# Side-chain changes in a minibinder against DivK

The starting design was a 65-residue, largely helical minibinder, rich in glutamate, that found no reliable placement on its target. That target was the polar-differentiation response regulator DivK from a Candidatus Lokiarchaeota archaeon, or possibly one domain of it. Binding was never measured, and every structure and effect described here came from a computational model.

Target sequence: MEKKVVVIEDDPKNMKLFKAIIQSIQDVKIYGETRGDRGLILIKKVKPDLIILDIRLPKLDGIEICKQLRRLEDFRETPILAVTAFAMKGDKERILKAGFDEYISKPIKVSEFKKKVRYHLKV

Starting binder: NEEEEEELSEEEEEEIRRLVNEALKEGASNGDSEETLFVKIIDKVEDFDDSFAKRLIEKLEEKLQ

Predicted complex (target, then binder):
């Protein structure tokens, strides 16, 4: 059964890296957007099995996207991973309180990123 | 306004060149698509950080043009 992943990331080099890592996982399809507002639309359309959000996004940030998704029944249990370059102590608490299932700091390690994606996709 | 990544060492750049050339040679023998090449090369660098992996992808893209 094919799993679906949506990645919202505005940096094209990061997006390409994330896609390459995720594509190495068998039977996974990837969808991407670079802006938060378009990303939210894409998530609602695709209804993915896993959502990967950069926190700092143009237009609508990742925390707000996560909060909006958690108010929708379709996405209450969908795994949402936060990816961020930096978070102070208060920021980590705010991220987790918004409903993210995991927090991944940049710069990422390829093996760690792949392992966490596989875990949340249950593959 | 993304922060400039650290420059890779000469040793790292040589390793990137080696990995790209190996992937292209193996891919030609196997008839691999471009997508398959990117997937395979990233699997070889699981223990590296994203700076090395991004440079590797960039170099492979240059060769495929």
């Amino acid at each position: 059964m094919e799993k679906k992943v949506v990645v919202i990331e505005d940096d094209p080099k990061n997006m390409k890296l994330f896609k390459a890592i995720i594509q190495s996982i068998q039977d996974v399809k990837i969808y991407g957007e670079t802006r938060g507002d378009r990303g939210l639309i894409l998530i609602k359309k695709v209804k993915p099995d896993l959502i990967i959000l950069d926190i700092r996004l143009p237009k609508l940030d990742g925390i707000e996207i996560c909060k909006q998704l958690r108010r929708l029944e379709d996405f209450r249990e969908t795994p949402i991973l936060a990816v961020t370059a930096f978070a102070m102590k208060g920021d980590k608490e705010r991220i987790l309180k918004a409903g993210f299932d995991e927090y991944i700091s940049k710069p990422i390690k390829v093996s760690e990123f792949k392992k966490k994606v596989r875990y949340h996709l249950k593959v | 306004n993304e922060e400039e990544e650290e420059e890779l060492s000469e040793e790292e750049e040589e390793e990137i060149r080696r990995l790209v050339n190996e992937a292209l040679k193996e891919g030609a023998s196997n008839g691999d698509s471009e997508e398959t090449l990117f997937v395979k090369i990233i699997d070889k660098v699981e223990d590296f950080d994203d700076s090395f992996a991004k440079r590797l992808i960039e170099k492979l893209e240059e060769k495929l043009q």

Each mutant was made from the best binder so far, called the reference, and compared with it.

## 1. Positions 4, 35 and 46

Glutamate 4 was changed to serine, glutamate 35 to phenylalanine and glutamate 46 to alanine. The first and third lay in loops and the second in helix 2, none with a dependable partner. The set was computed to be unfavorable. Placement remained uncertain, so contacts could not explain the decline.

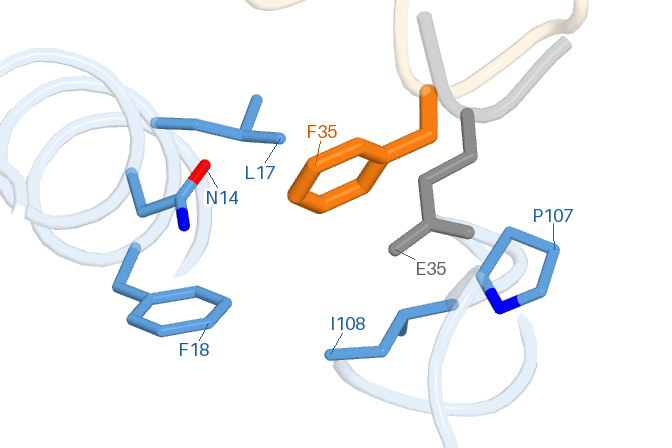
Glutamate 35 (gray) to phenylalanine (orange), with the old binder laid onto the new pose, near target Leu17, Phe18 and Ile108 (blue). Each close-up shows one of several predicted models, with close polar atoms joined by dashes; the text counts only contacts that most of the models share.

## 2. Positions 39, 42 and 45

Valine 39 to leucine and isoleucine 42 to valine, in helix 2, were combined with valine 45 to phenylalanine in the following loop. None had established contacts. The score was essentially unchanged, and this exchange of hydrophobic groups left the binder without a settled position.

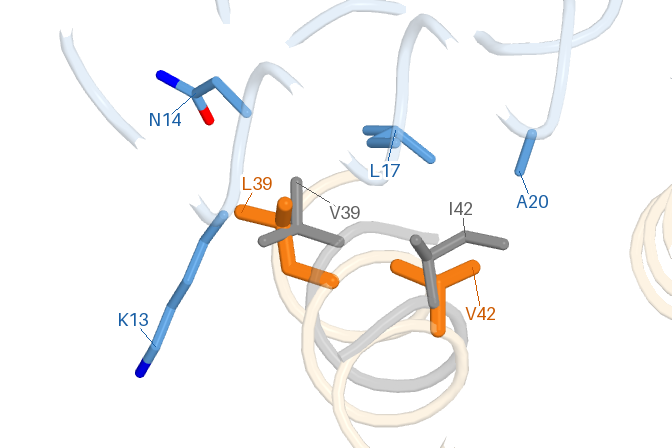
Isoleucine 42 to valine and valine 39 to leucine, with the old binder laid onto the new pose, near target Lys13, Leu17 and Ala20.

## 3. Position 45

Valine 45, with no assignable partner, was changed to isoleucine alone. The computed effect was neutral. One extra carbon did not define a binding mode, and the starting design remained the reference.

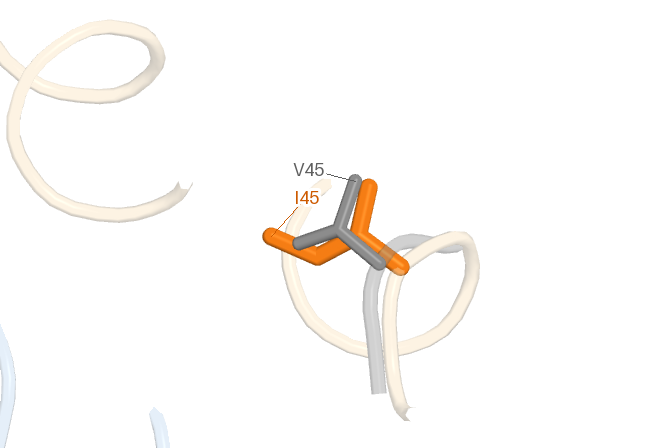
Valine 45 to isoleucine, with no target residue close enough to draw.

## 4. Positions 48, 50 and 54

Phenylalanine 48 to lysine, in the loop before helix 3, accompanied aspartate 50 to serine and lysine 54 to isoleucine within that helix. None of the old residues had a reliable contact. This mutant was far superior by the score and became the reference.

The binder now had a defined position. Lys48 formed a backbone-to-backbone hydrogen bond with target Val110. Ser50 lay against target Pro107 and Ile108, hydrogen-bonding to the latter through both its backbone and its side chain. Ile54 rested on target Lys13 and Leu17.

A small, neutral serine probably approached the target loop more easily than aspartate, while isoleucine offered a nonpolar surface where lysine would have faced another positive charge. The three contributions were not separated.

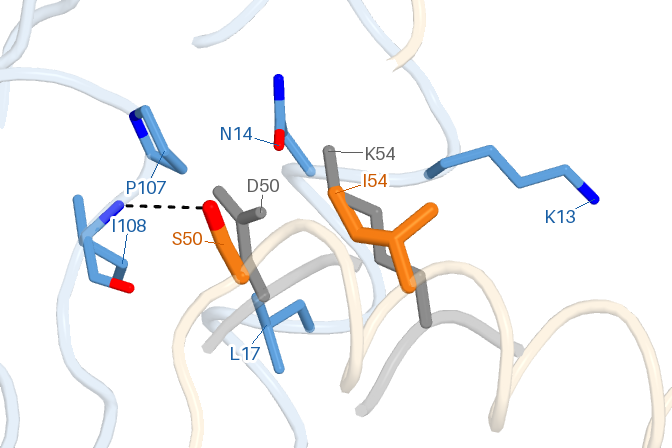
Aspartate 50 to serine and lysine 54 to isoleucine, near target Lys13, Leu17, Pro107 and Ile108.

## 5. Position 57

Isoleucine 57, in helix 3 against target Lys16 and Leu17, was changed to phenylalanine. The change was expected to help, and it was carried into a new reference.

The ring kept both contacts and reached target Ala20, plausibly covering more of the nonpolar helix face. Nearby, binder Ile42 gained a contact with target Val110. Binder Glu58 went from resting against target Lys13 to forming a salt bridge with it, while binder Glu61 lost its bridge to that lysine.

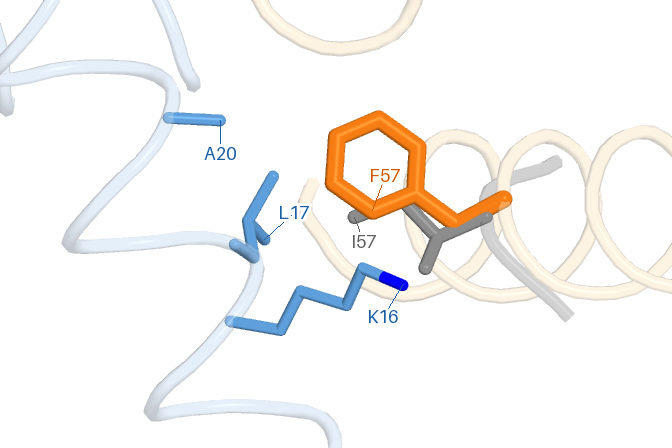
Isoleucine 57 to phenylalanine, beside target Lys16, Leu17 and Ala20.

## 6. Positions 21, 46 and 58

The changes were asparagine 21 to lysine, glutamate 46 to alanine and glutamate 58 to aspartate. Asn21, in helix 1, had no lasting contact, and Glu58 paired with target Lys13. Glu46 lay against target Val110, made backbone hydrogen bonds to target Ser111 and formed a salt bridge with target Lys114.

The combination was expected to hurt badly, and the binder's placement became uncertain. Removing the well-connected Glu46 side chain was a plausible cause, though not an isolated one.

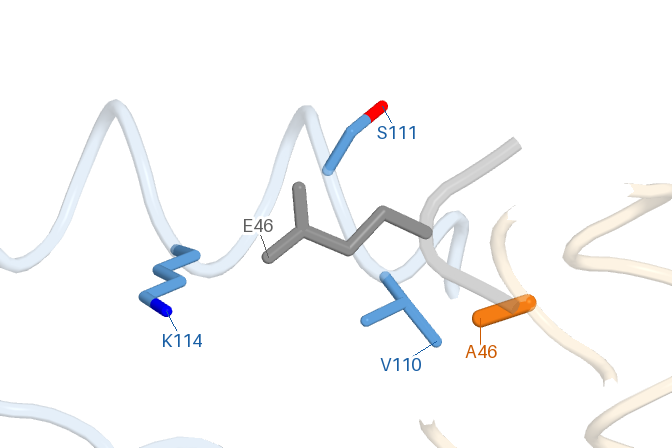
Glutamate 46 to alanine, near target Val110, Ser111 and Lys114.

## 7. Positions 45, 46 and 58

Valine 45, which only grazed target Val110, was changed to isoleucine, along with glutamate 46 to alanine and glutamate 58 to aspartate. The glutamates had paired with target Lys114 and Lys13, respectively. The result was far inferior by the score, again without a dependable pose. Since Asn21 was intact, suspicion fell on the two changes shared with mutant 6.

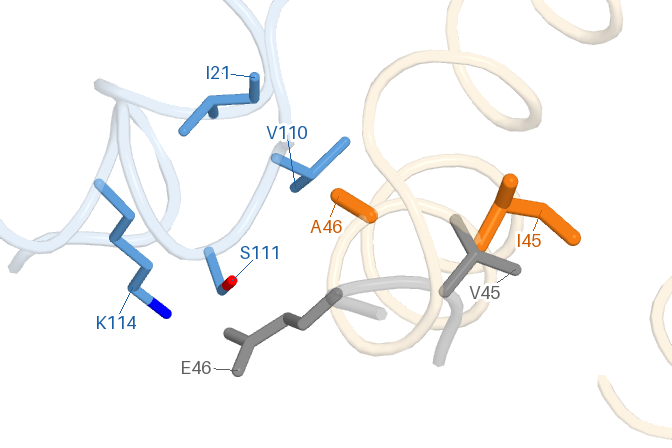
Glutamate 46 to alanine and valine 45 to isoleucine, laid onto the reference pose, near target Val110, Ser111 and Lys114.

## 8. Positions 35, 42 and 49

This mutant changed glutamate 35 to lysine, isoleucine 42 to valine and aspartate 49 to threonine. Glu35 had hydrogen-bonded to target Gln23, and Asp49 had touched target Pro107. Ile42 had spanned target Leu17, Ala20, Ile21 and Val110.

These changes were computed to be strongly unfavorable. Lys35 and Thr49 made only glancing contacts, and Val42 kept just Ala20 and Ile21 on the target. Valine was perhaps too short to span the patch, although all three changes weakened contacts.

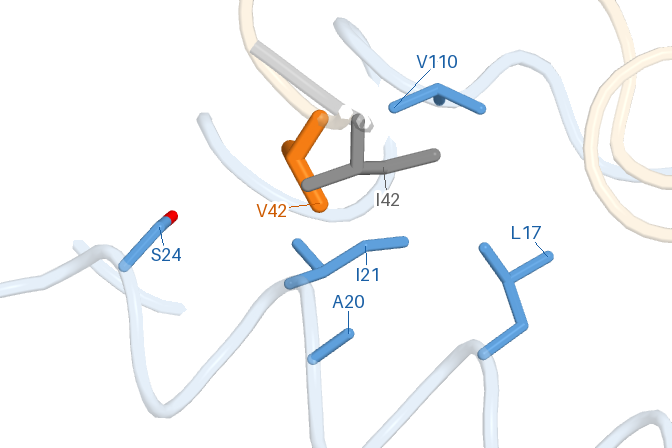
Isoleucine 42 to valine, among target Leu17, Ala20, Ile21 and Val110.

## 9. Positions 4, 42 and 48

Glutamate 4 to aspartate, away from the interface, joined isoleucine 42 to valine at the hydrophobic patch and lysine 48 to leucine beside target Val110. The score placed this mutant far below the reference. Leu48 preserved the backbone hydrogen bond, but Val42 touched only target Ile21. Thinner packing was again a candidate explanation, with the lost positive charge another.

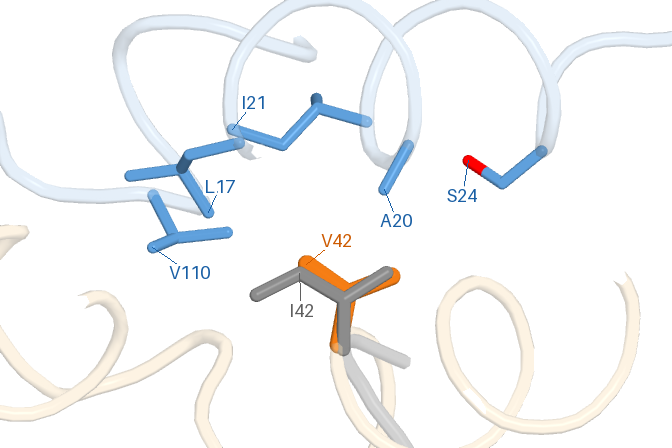
Isoleucine 42 to valine, near target Leu17, Ala20, Ile21 and Val110.

## 10. Positions 50, 54 and 61

Helix 3 received serine 50 to phenylalanine, isoleucine 54 to aspartate and glutamate 61 to tryptophan. The old residues had, respectively, hydrogen-bonded to target Ile108, rested on target Lys13 and formed a salt bridge with target Lys16.

Together they were expected to hurt severely, and no reliable placement survived. The mutant had given up a hydroxyl, a nonpolar contact and a charge pair, any of which could have mattered.

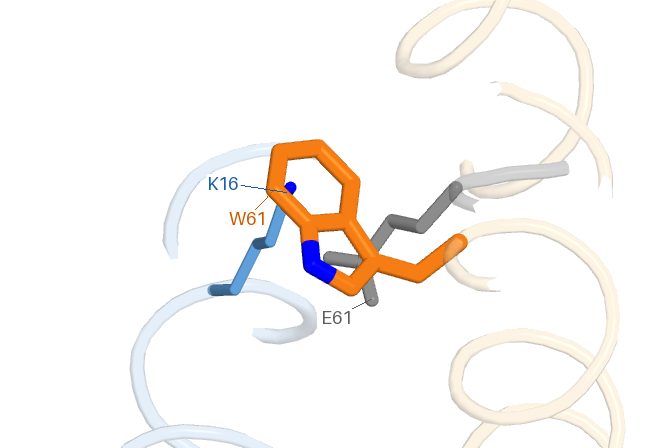
Glutamate 61 to tryptophan, laid onto the reference pose, near target Lys16.

## 11. Position 58

Glutamate 58, the partner of target Lys13, was shortened to aspartate. The change was computed to make little difference and was not kept. The salt bridge persisted, presumably because the flexible lysine could reach either acid. This made the loss of Glu46 the likelier culprit in mutants 6 and 7.

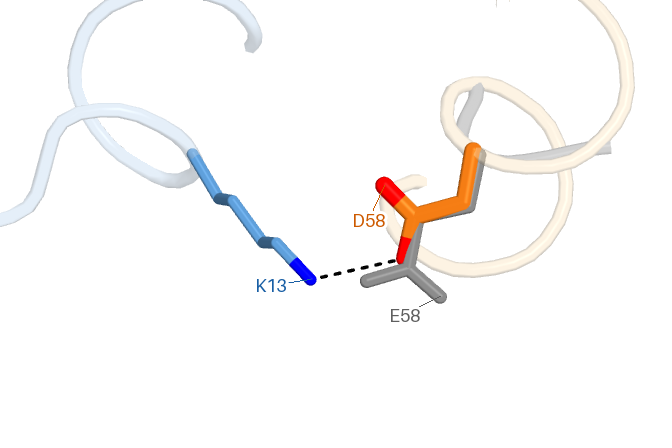
Glutamate 58 to aspartate, beside target Lys13.

## 12. Positions 39, 46 and 49

Valine 39 was changed to serine, glutamate 46 to leucine and aspartate 49 to leucine. Val39 had rested on target Gln23 and Ser24, Glu46 had engaged target Val110, Ser111 and Lys114, and Asp49 had touched target Pro107.

The computed effect was highly unfavorable, leaving the pose unresolved. Leucine could not replace the charge pair at position 46, though the other changes may have contributed.

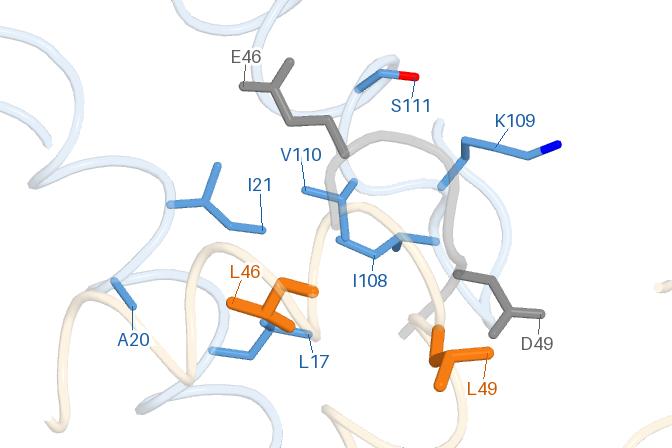
Glutamate 46 and aspartate 49 to leucine, laid onto the reference pose, near target Ile108, Val110 and Ser111.

## 13. Position 29

Serine 29, in helix 1 with no persistent target contact, was changed to alanine. The mutant was level with the reference by the score and was not retained. Alanine also stayed clear of the target, consistent with a position outside the interface.

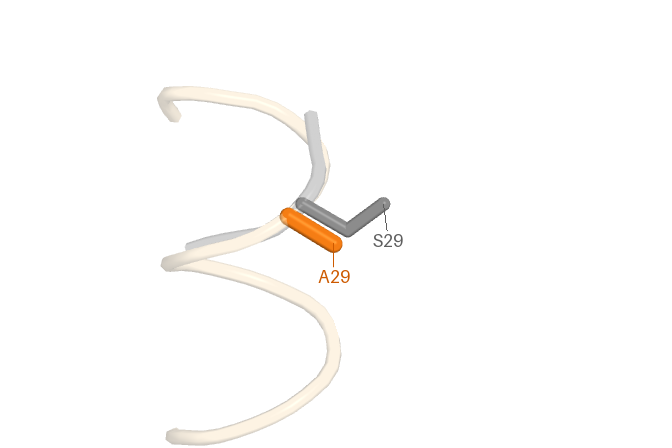
Serine 29 to alanine, with no target residue near enough to draw.

## 14. Positions 46, 54 and 58

Glutamate 46 to alanine came with isoleucine 54 to valine and glutamate 58 to valine. Glu46 had paired with target Lys114, and the other two had engaged target Lys13. A large penalty was expected, and the binder lost its defined position. Removing two salt bridges while trimming a nonpolar contact probably left too little to orient it.

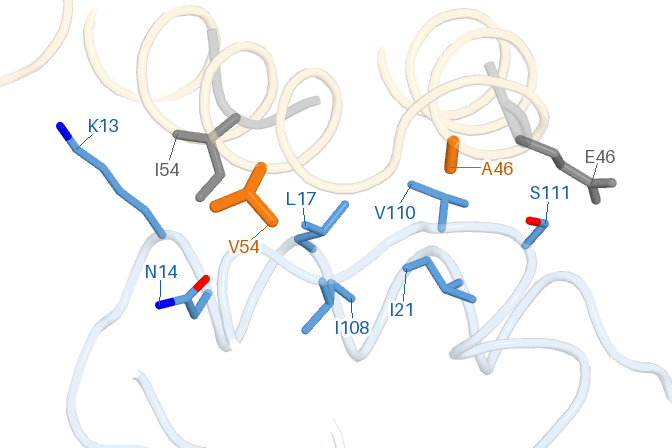
Isoleucine 54 to valine and glutamate 46 to alanine, laid onto the reference pose, near target Lys13, Leu17 and Val110.

## 15. Position 61

Glutamate 61, salt-bridged to target Lys16, was changed to methionine. This proved inferior by the score. Methionine lay against the lysine but offered no opposite charge, and binder Ile42 lost touch with target Leu17 and Val110. The charge pair may therefore have helped seat the wider interface.

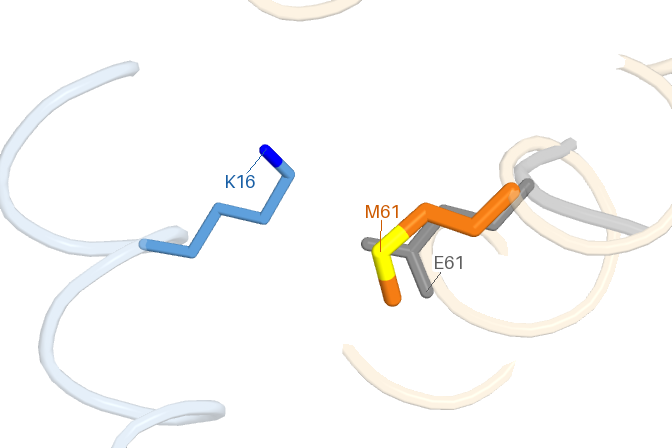
Glutamate 61 to methionine, beside target Lys16.

## 16. Position 35

Glutamate 35, which touched and hydrogen-bonded to target Gln23, was changed to leucine. The change was expected to hurt. Leucine scarcely reached the glutamine, and binder Ile42 lost target Ala20, although binder Glu61 gained packing against target Lys16. The amide of Gln23 apparently preferred a polar partner.

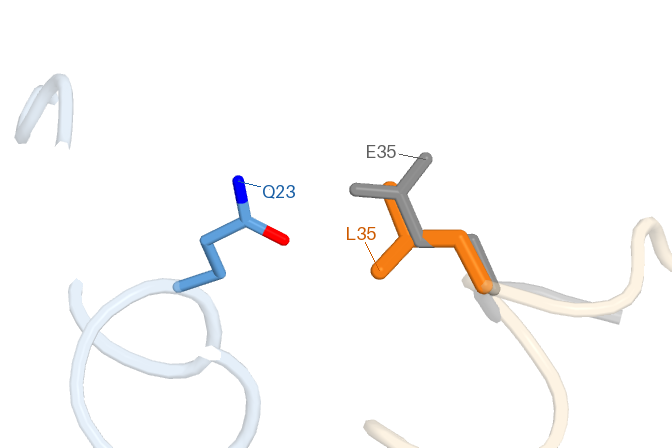
Glutamate 35 to leucine, beside target Gln23.

## 17. Position 46

Glutamate 46, in contact with target Val110, Ser111 and Lys114, was changed to valine alone. This single change was computed to be very unfavorable. Only a backbone-to-backbone hydrogen bond with target Ser111 remained. Short and uncharged, valine apparently could supply neither the packing nor the salt bridge, in keeping with the earlier alanine and leucine mutants.

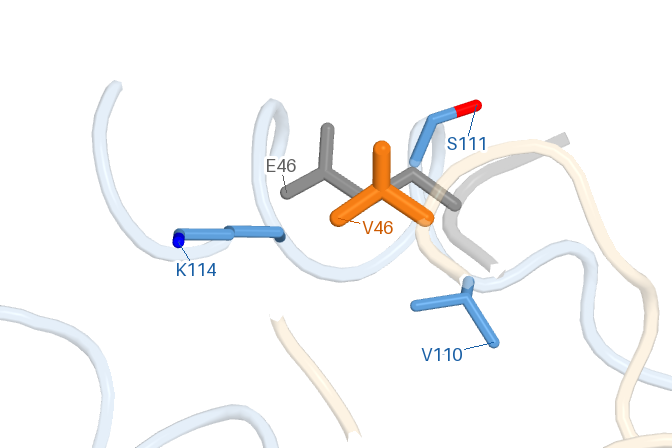
Glutamate 46 to valine, near target Val110, Ser111 and Lys114.

## 18. Positions 4, 42 and 61

Glutamate 4 to lysine was combined with isoleucine 42 to valine and glutamate 61 to leucine. Glu4 had no steady partner, Ile42 covered the hydrophobic patch, and Glu61 paired with target Lys16.

The mutant was inferior by the score. Val42 retained only target Ala20 and Ile21, and neither Lys4 nor Leu61 held a contact. New packing by binder Ile54 on target Asn14 and binder Glu58 on target Lys13 apparently did not compensate.

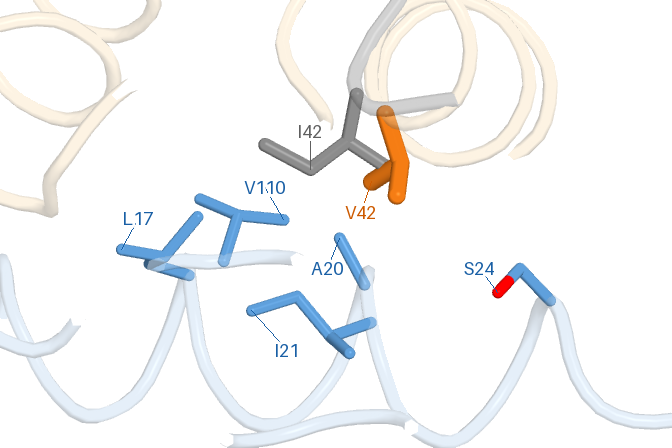
Isoleucine 42 to valine, facing target Leu17, Ala20, Ile21 and Val110.

## 19. Positions 35, 45 and 48

The changes were glutamate 35 to histidine, valine 45 to asparagine and lysine 48 to tryptophan. Glu35 had bonded to target Gln23, Val45 had brushed target Val110, and Lys48 had bonded to that valine's backbone.

The set was expected to hurt greatly. His35 and Trp48 kept their hydrogen bonds, while Asn45 made no lasting contact. Binder Phe38 shifted from target Lys16 to Leu17 and Ala20, both of which binder Ile42 lost. Helix 2 may have been reseated, but the contacts did not show which change was responsible.

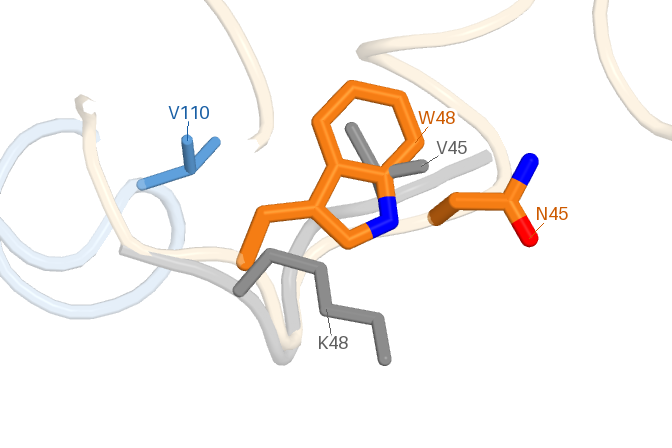
Lysine 48 to tryptophan and valine 45 to asparagine, near target Val110.

## What the predictions favored

The best design was mutant 5, carrying phenylalanine 48 to lysine, aspartate 50 to serine, lysine 54 to isoleucine and isoleucine 57 to phenylalanine. It was far superior to the start by the score, with a confidently predicted interface.

Final binder: NEEEEEELSEEEEEEIRRLVNEALKEGASNGDSEETLFVKIIDKVEDKDSSFAIRLFEKLEEKLQ

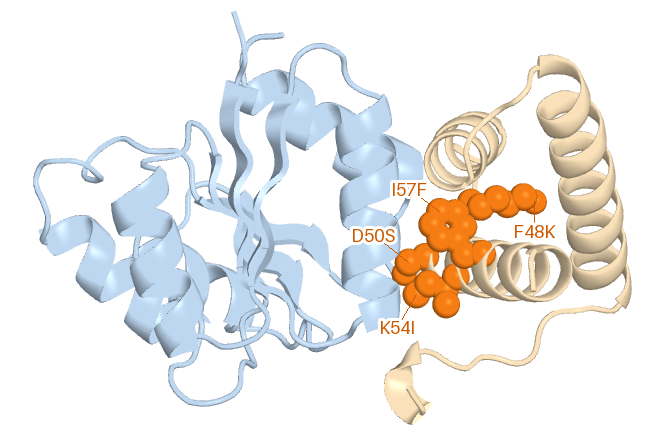
The final complex, with the target pale blue, the binder pale orange and the side chains that differ from the start as orange spheres.

The predictions favored a hydrophobic center, with binder Ile42 and Phe57 covering the patch around target Leu17 and Ala20, supported by binder Phe38, Val39, Ala53 and Ile54. Along the target loop, they favored backbone hydrogen bonds from binder Lys48 and a small, polar Ser50. Leucine or tryptophan at 48 preserved that position's bond but appeared only in much poorer mutants.

Around this center, the model preferred acids facing the target's lysines: binder Glu46 and Asp43 at Lys114, Glu61 at Lys16, and either glutamate or aspartate at binder position 58 for Lys13. Target Gln23 was best served by a hydrogen-bonding partner such as binder Glu35.

The clearest changes to avoid were nonpolar replacements at binder positions 35, 61 and, above all, 46. Shortening Ile42 also accompanied poorer predictions once the binder was docked, although that change was never tested alone.